The target is a Streptomyces protein containing a dinitrogenase iron-molybdenum cofactor biosynthesis domain. Its site combines the edge of a strand with neighboring helices and loops.

Target sequence, possibly one domain of the protein: MPINPSGALGHVPVAVYVCALTPIAVREGEERGHYYADARHWHVAGAWSDSDPGLPLADRPGWQAVTAALSTGMIRGIVVGALTHVASDAAQFASLGVLIRERGGFLTDVAGALPTRHTPGQRERRRDIADAASGWSPQSQAAEEGAS

Starting minibinder, 76 residues: MWYTKRFGNYEFRLRIDDDGNVYFKFSARGPSPDRDKRLFLRASRLFIAAIRPPDDLIRFLREFGLDEAADDLEAR

At the start, the binder's third strand pairs with the target backbone at Ala47, Ser49 and Ser51, while its first helix lies against target Trp48, Pro61 and Ala65. All structures and changes in binding here come from computation, not measurement. Each trial mutates the best binder so far, called the reference, and is compared with it.

Q: What does p.Phe26Ala/p.Ser44Ala do to the starting design?

A: It ranks worse. Binder Phe26, on the third strand, rests against target Trp48, and binder Ser44, on the first helix, hydrogen-bonds to it. Alanine offers neither ring nor hydroxyl, which may explain why the variant cannot be placed reliably on the target.

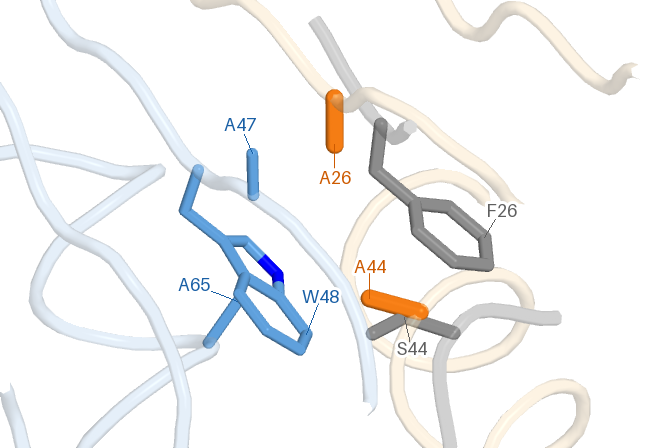
The mutations p.Phe26Ala/p.Ser44Ala, with old side chains in gray, new ones in orange, and target Ala47, Trp48 and Ala65 in blue. In every panel, a dashed line is a polar contact in that particular model; the discussion ignores those that don't recur across predictions.

Q: How does p.Phe24Trp/p.Ala28Met/p.Gly30Asn fare, along the third strand and following loop?

A: The predicted effect is strongly negative. Binder Phe24 and Ala28 pair with the target backbone, while binder Gly30 grazes target Ser51. Larger side chains could crowd this close pairing, though the variant's position is too uncertain to tell.

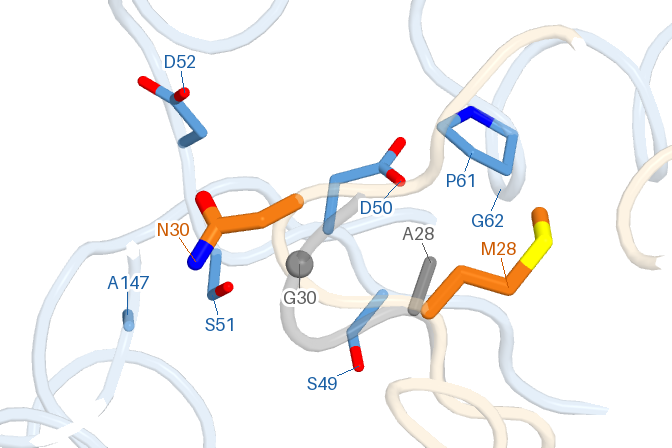
The mutations p.Ala28Met/p.Gly30Asn, laid onto the reference pose near target Ser49, Asp50, Ser51 and Pro61.

Q: What about p.Arg29Leu/p.Lys37Leu/p.Ile48Ser?

A: It ranks better and becomes the reference. In the binder's first helix, Lys37 only brushes target Asp59 and Gln64, whereas Leu37 settles against target Pro61, plausibly a good nonpolar match. Binder Ser48 keeps isoleucine's contact with target Met74 but not Trp48. In the binder's loop, Leu29 retains the backbone hydrogen bond to target Ser51 and gives up target Trp136. The binder also shifts, and no single mutation can take the credit.

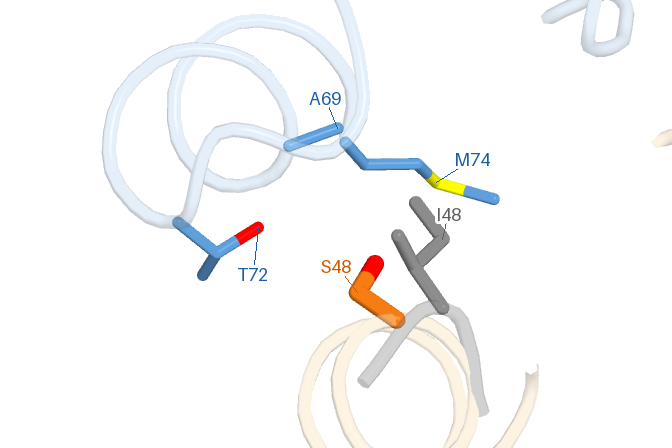
The mutation p.Ile48Ser near target Ala69, Thr72 and Met74, with the old binder laid onto the new pose.

Q: What follows from p.Leu37Arg/p.Ser44Gln, both in the first helix?

A: The pair is computed to be very unfavorable. Binder Leu37 and Ser44 lie against target Pro61 and Ala65, respectively. Long polar side chains may fit these small nonpolar partners poorly, and no dependable complex emerges.

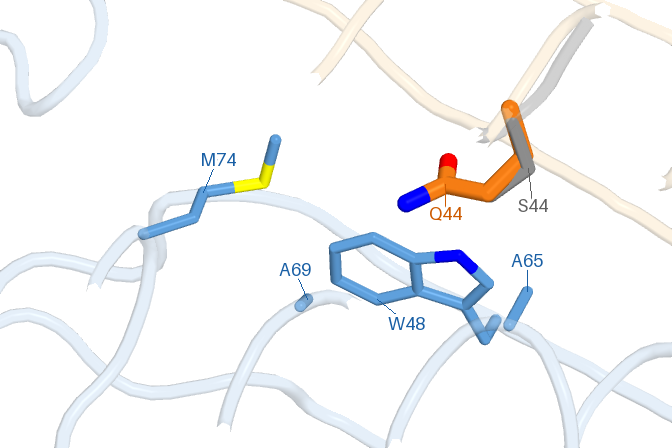
The mutation p.Ser44Gln among target Trp48, Ala65, Ala69 and Met74.

Q: Where does p.Phe24Tyr/p.Leu37Ile/p.Phe40Trp rank?

A: It ranks far worse, with no trustworthy placement. Binder Phe24 nestles among target Ala45, Gly46, Trp48 and Met74, and binder Leu37 and Phe40 share target Pro61. The replacements are chemically similar, so size and branching may matter here too.

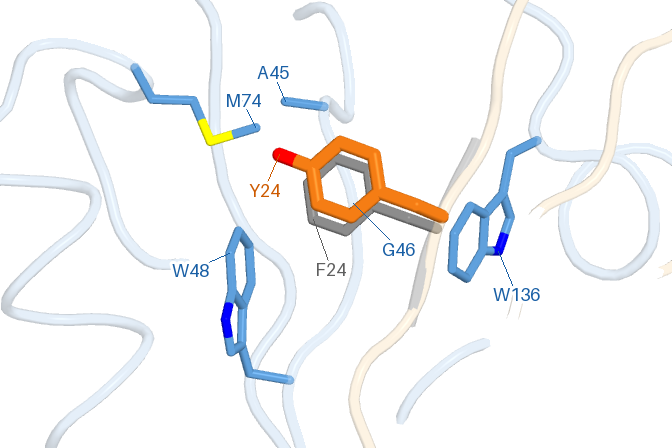
The mutation p.Phe24Tyr, laid onto the reference pose beside target Ala45, Gly46, Trp48 and Met74.

Q: What is the effect of p.Phe26Leu/p.Ala28Thr on the third strand?

A: The predicted effect is sharply negative. Leucine removes the binder ring that meets target Trp48, and threonine adds a branch where binder Ala28 fits against target Asp50 and Pro61. Either could disturb strand pairing, but the new arrangement is unresolved.

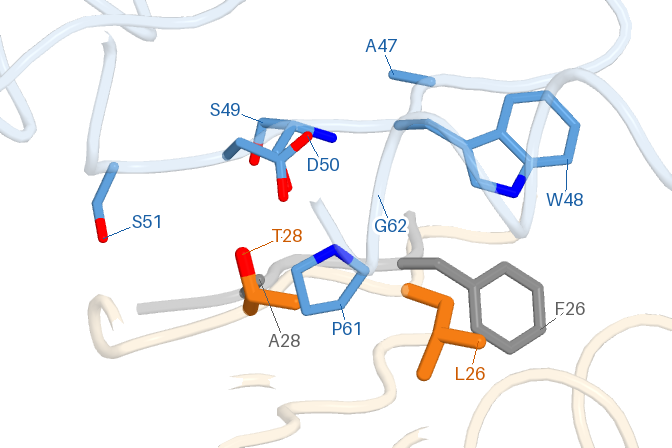
The mutations p.Phe26Leu/p.Ala28Thr, laid onto the reference pose by target Trp48, Asp50 and Pro61.

Q: And p.Phe26Asp/p.Ser27His/p.Ala28Ser, on the same strand?

A: This ranks far worse, and its position on the target is unclear. Aspartate puts a charge where binder Phe26 covers target Trp48, probably a costly place to shed water. Histidine may also forfeit the hydrogen bond from binder Ser27 to target Ser49, while serine adds polarity near target Pro61.

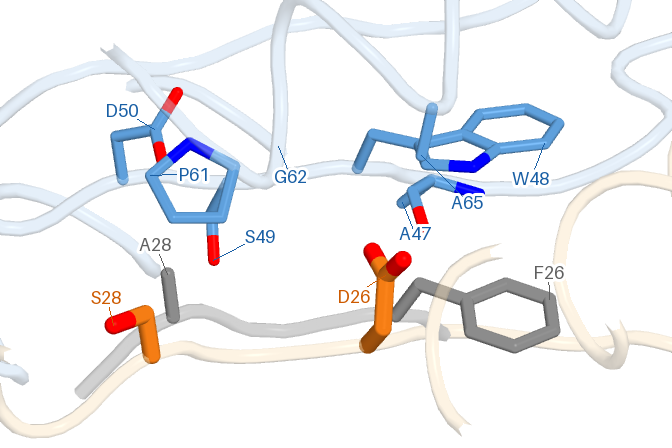
The mutations p.Phe26Asp/p.Ala28Ser, laid onto the reference pose near target Trp48, Ser49, Asp50 and Pro61.

Q: How does the design respond to p.Lys25Glu/p.Leu29Ser/p.Leu41His?

A: The set is computed to be highly unfavorable. Binder Lys25 forms a salt bridge with target Glu30, which glutamate would be expected to repel. The binder also loses leucines at the loop by target Ser51 and against target Gln64 and Ala65. Without a reliable structure, the cause stays open.

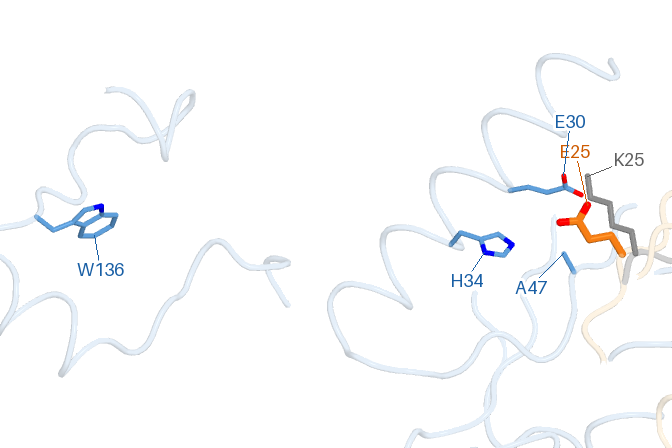
The mutation p.Lys25Glu with target Glu30, His34, Ala47 and Trp136.

Q: What comes of p.Lys25His/p.Leu29Arg/p.Ile51Ala?

A: The predicted effect is negative. Binder His25 still reaches target Glu30, but with a hydrogen bond replacing the salt bridge, as suits a mostly neutral side chain. In the binder's loops, Arg29 hardly reaches target Ser51, and Ala51 loses isoleucine's contact with target Met74. Any of these losses could contribute.

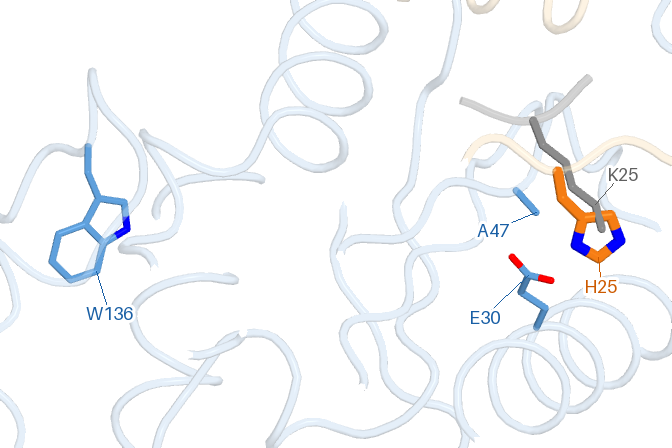
The mutation p.Lys25His beside target Glu30, Ala47 and Trp136.

Q: How does p.Lys25Arg/p.Ser27Asn compare?

A: It ranks far better and is carried forward as the reference. Binder Arg25 keeps the salt bridge to target Glu30 and also lies against it, despite the like charge of nearby target Arg27. Binder Asn27 hydrogen-bonds to target Glu30 as well as Ser49, serine's partner. This richer polar network may explain the gain, although the binder also shifts, bringing its Tyr23 against target His34.

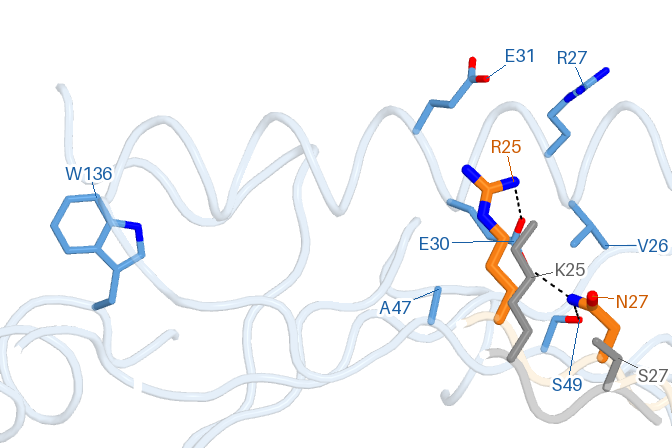
The mutations p.Lys25Arg/p.Ser27Asn with target Arg27, Glu30 and Ser49.

Q: What happens with p.Leu29Tyr/p.Ser48Gln?

A: The predicted effect is strongly negative. Binder Tyr29 preserves the backbone bond to target Ser51. Binder Ser48 touches target Trp48 in the current reference, but the longer glutamine meets target Ala69 and Met74 instead. Binder Ser44 also stops packing against that tryptophan, suggesting a less well seated helix.

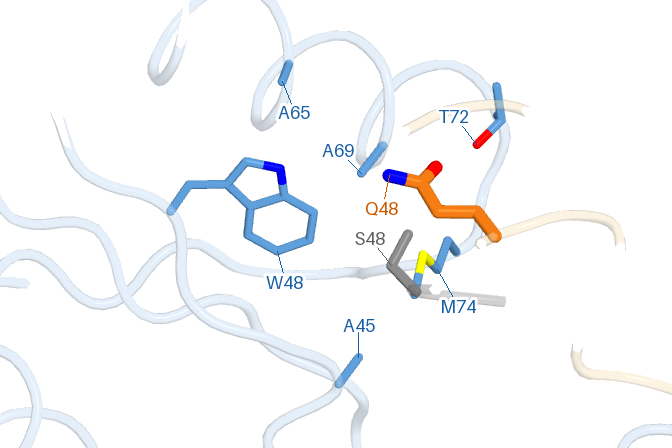
The mutation p.Ser48Gln near target Trp48, Ala69 and Met74.

Q: What does p.Asn21Arg/p.Ser48Gln/p.Ala49Arg bring?

A: It is computed to be very unfavorable. Neither new arginine, on the binder's third strand or just past its first helix, finds a steady partner. Binder Gln48 hydrogen-bonds to the backbone of target Ala65 and Ala69 but leaves target Trp48, so the added bonds may not repay the lost packing.

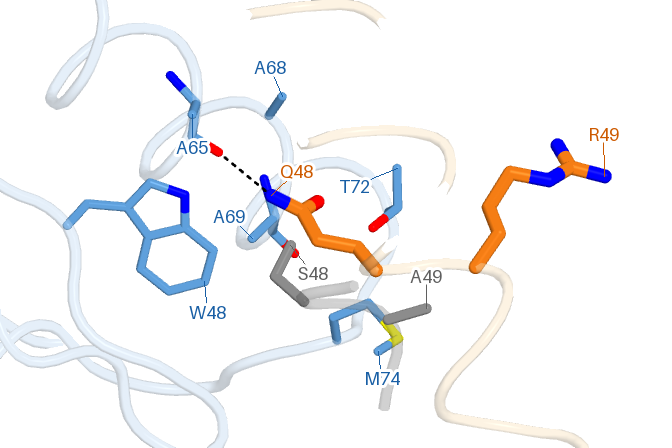
The mutations p.Ser48Gln/p.Ala49Arg near target Trp48, Ala65, Ala69 and Met74, with the old binder laid onto the new pose.

Q: How does p.Asn21Arg/p.Leu29Tyr fare?

A: It ranks far worse. Binder position 21 still lacks a lasting contact, and Tyr29 keeps the backbone bond to target Ser51, so local contacts do not explain the drop. Elsewhere, the shifted binder loses Arg25's packing against target Glu30 and Ser44's hydrogen bond to target Trp48.

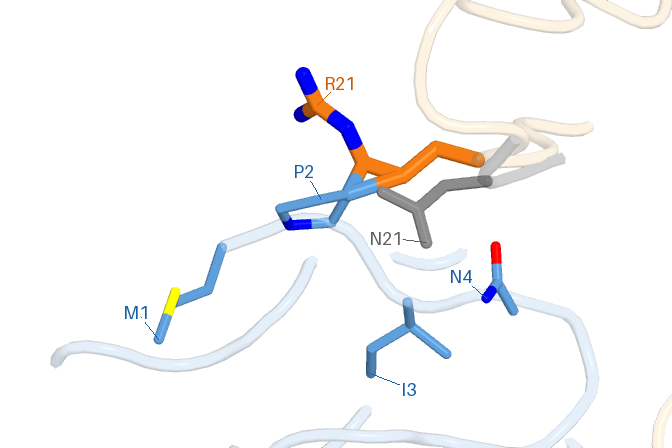
The mutation p.Asn21Arg with target Met1, Pro2, Ile3 and Asn4, the old binder laid onto the new pose.

Q: What about p.Phe12Val/p.Asn21Arg/p.Leu37Lys?

A: The predicted effect is negative. Binder Lys37 maintains contact with target Pro61 and adds a hydrogen bond to target Gln64, while binder Arg21 skims target His11 and His43. Binder position 12, on the second strand, has no stable target contact either way. Shrinking it might loosen the fold, and packing lost at binder Arg25, Phe40 and Ser44 may also count.

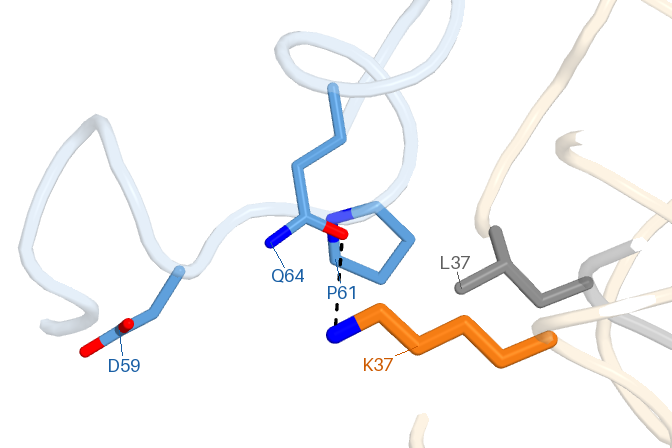
The mutation p.Leu37Lys beside target Asp59, Pro61 and Gln64.

Q: Where does p.Leu29Gln/p.Phe40Ser/p.Ile51Gly land?

A: It ranks far worse and yields no credible complex. Binder Phe40 covers target Pro61 and Gly62, binder Ile51 meets target Ala8, and binder Leu29 sits by target Ser51. Replacing them together probably strips away too much nonpolar surface.

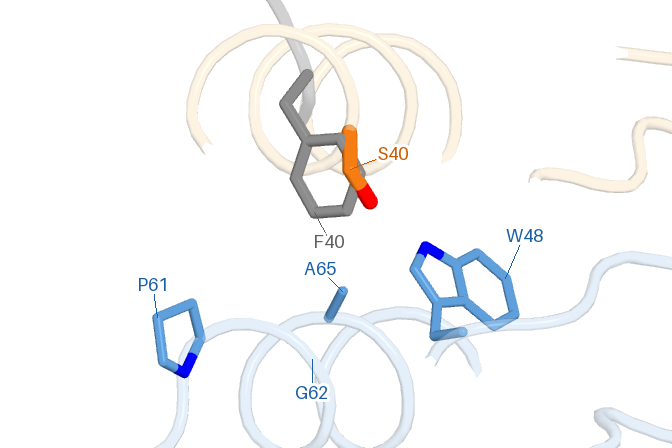
The mutation p.Phe40Ser with target Trp48, Pro61, Gly62 and Ala65.

Q: What results from p.Arg25Val/p.Asn27Ala/p.Arg76Glu?

A: The combination is computed to be strongly unfavorable. Binder Val25 and Ala27 merely brush target Ala47 and Ser49, and their side chains cannot form polar bonds with target Glu30. That loss is the likeliest cause, since the binder's terminal residue 76 has no steady target contact in either form.

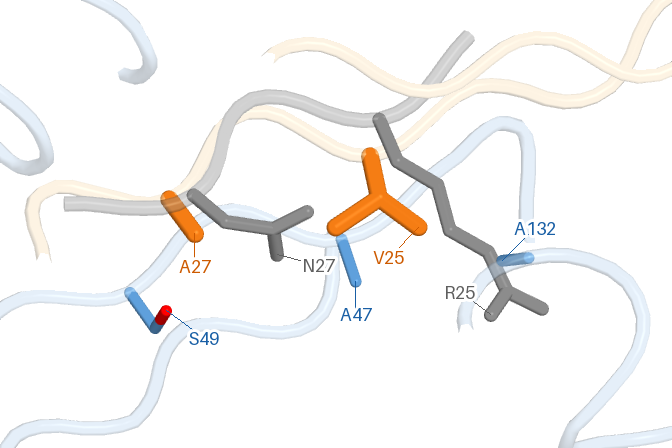
The mutations p.Arg25Val/p.Asn27Ala near target Ala47, Ser49 and Ala132, with the old binder laid onto the new pose.

Q: How does p.Ser48Gln/p.Ala49Arg perform?

A: It ranks far worse. The binder moves, and neither new side chain holds a contact, whereas its Ser48 meets target Trp48 and its Ala49 grazes target Met74 in the reference. The pair thus ranks poorly even without p.Asn21Arg, perhaps because this end of the helix accommodates long polar side chains badly.

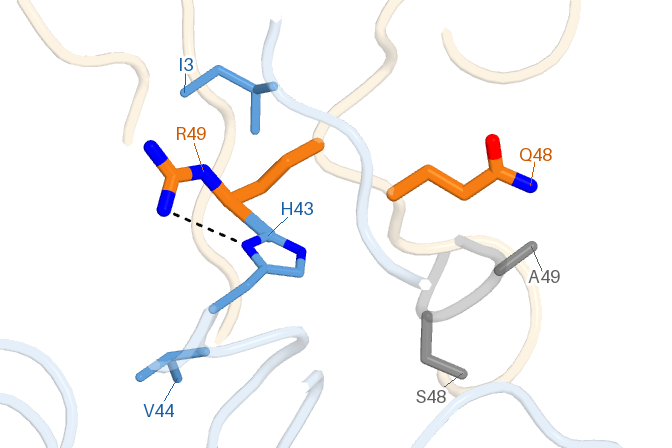
The mutations p.Ser48Gln/p.Ala49Arg with target Ile3, His43 and Val44, the old binder laid onto the new pose.

The best design overall carries p.Lys25Arg/p.Ser27Asn/p.Arg29Leu/p.Lys37Leu/p.Ile48Ser. It ranks far better than the start, and its interface is predicted with confidence.

Final sequence: MWYTKRFGNYEFRLRIDDDGNVYFRFNALGPSPDRDLRLFLRASRLFSAAIRPPDDLIRFLREFGLDEAADDLEAR

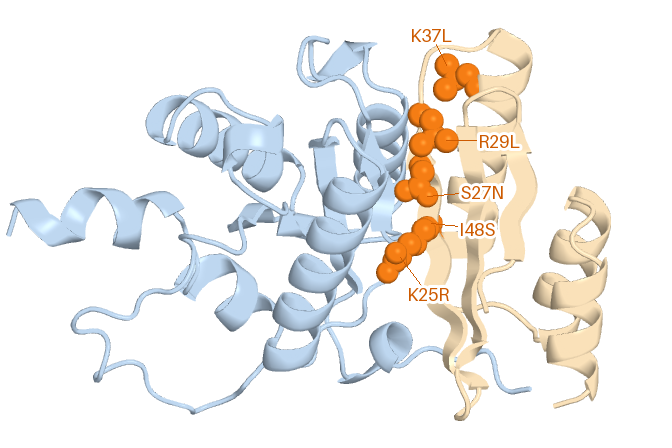
The whole final complex, with the target in pale blue, the binder in pale orange and side chains that differ from the start as orange spheres.

For this target, the predictions favor a binder strand that pairs with target Ala47, Ser49 and Ser51, carrying phenylalanine at binder positions 24 and 26 and a small alanine at 28. Between them, they favor a positive Arg25 and a hydrogen-bonding Asn27, both directed at target Glu30, with Leu29 in the following loop. On the binder's helix, they favor nonpolar Leu37, Phe40 and Leu41 over the target stretch from Pro61 to Ala65, and small serines at 44 and 48 beside target Trp48.

They disfavor bulk at binder position 28, losing the rings at 26 or 40, removing the positive charge at 25, tyrosine at 29, and glutamine at 44 or 48. Because every trial combines mutations, these preferences are inferred from groups, and none is established for a single residue.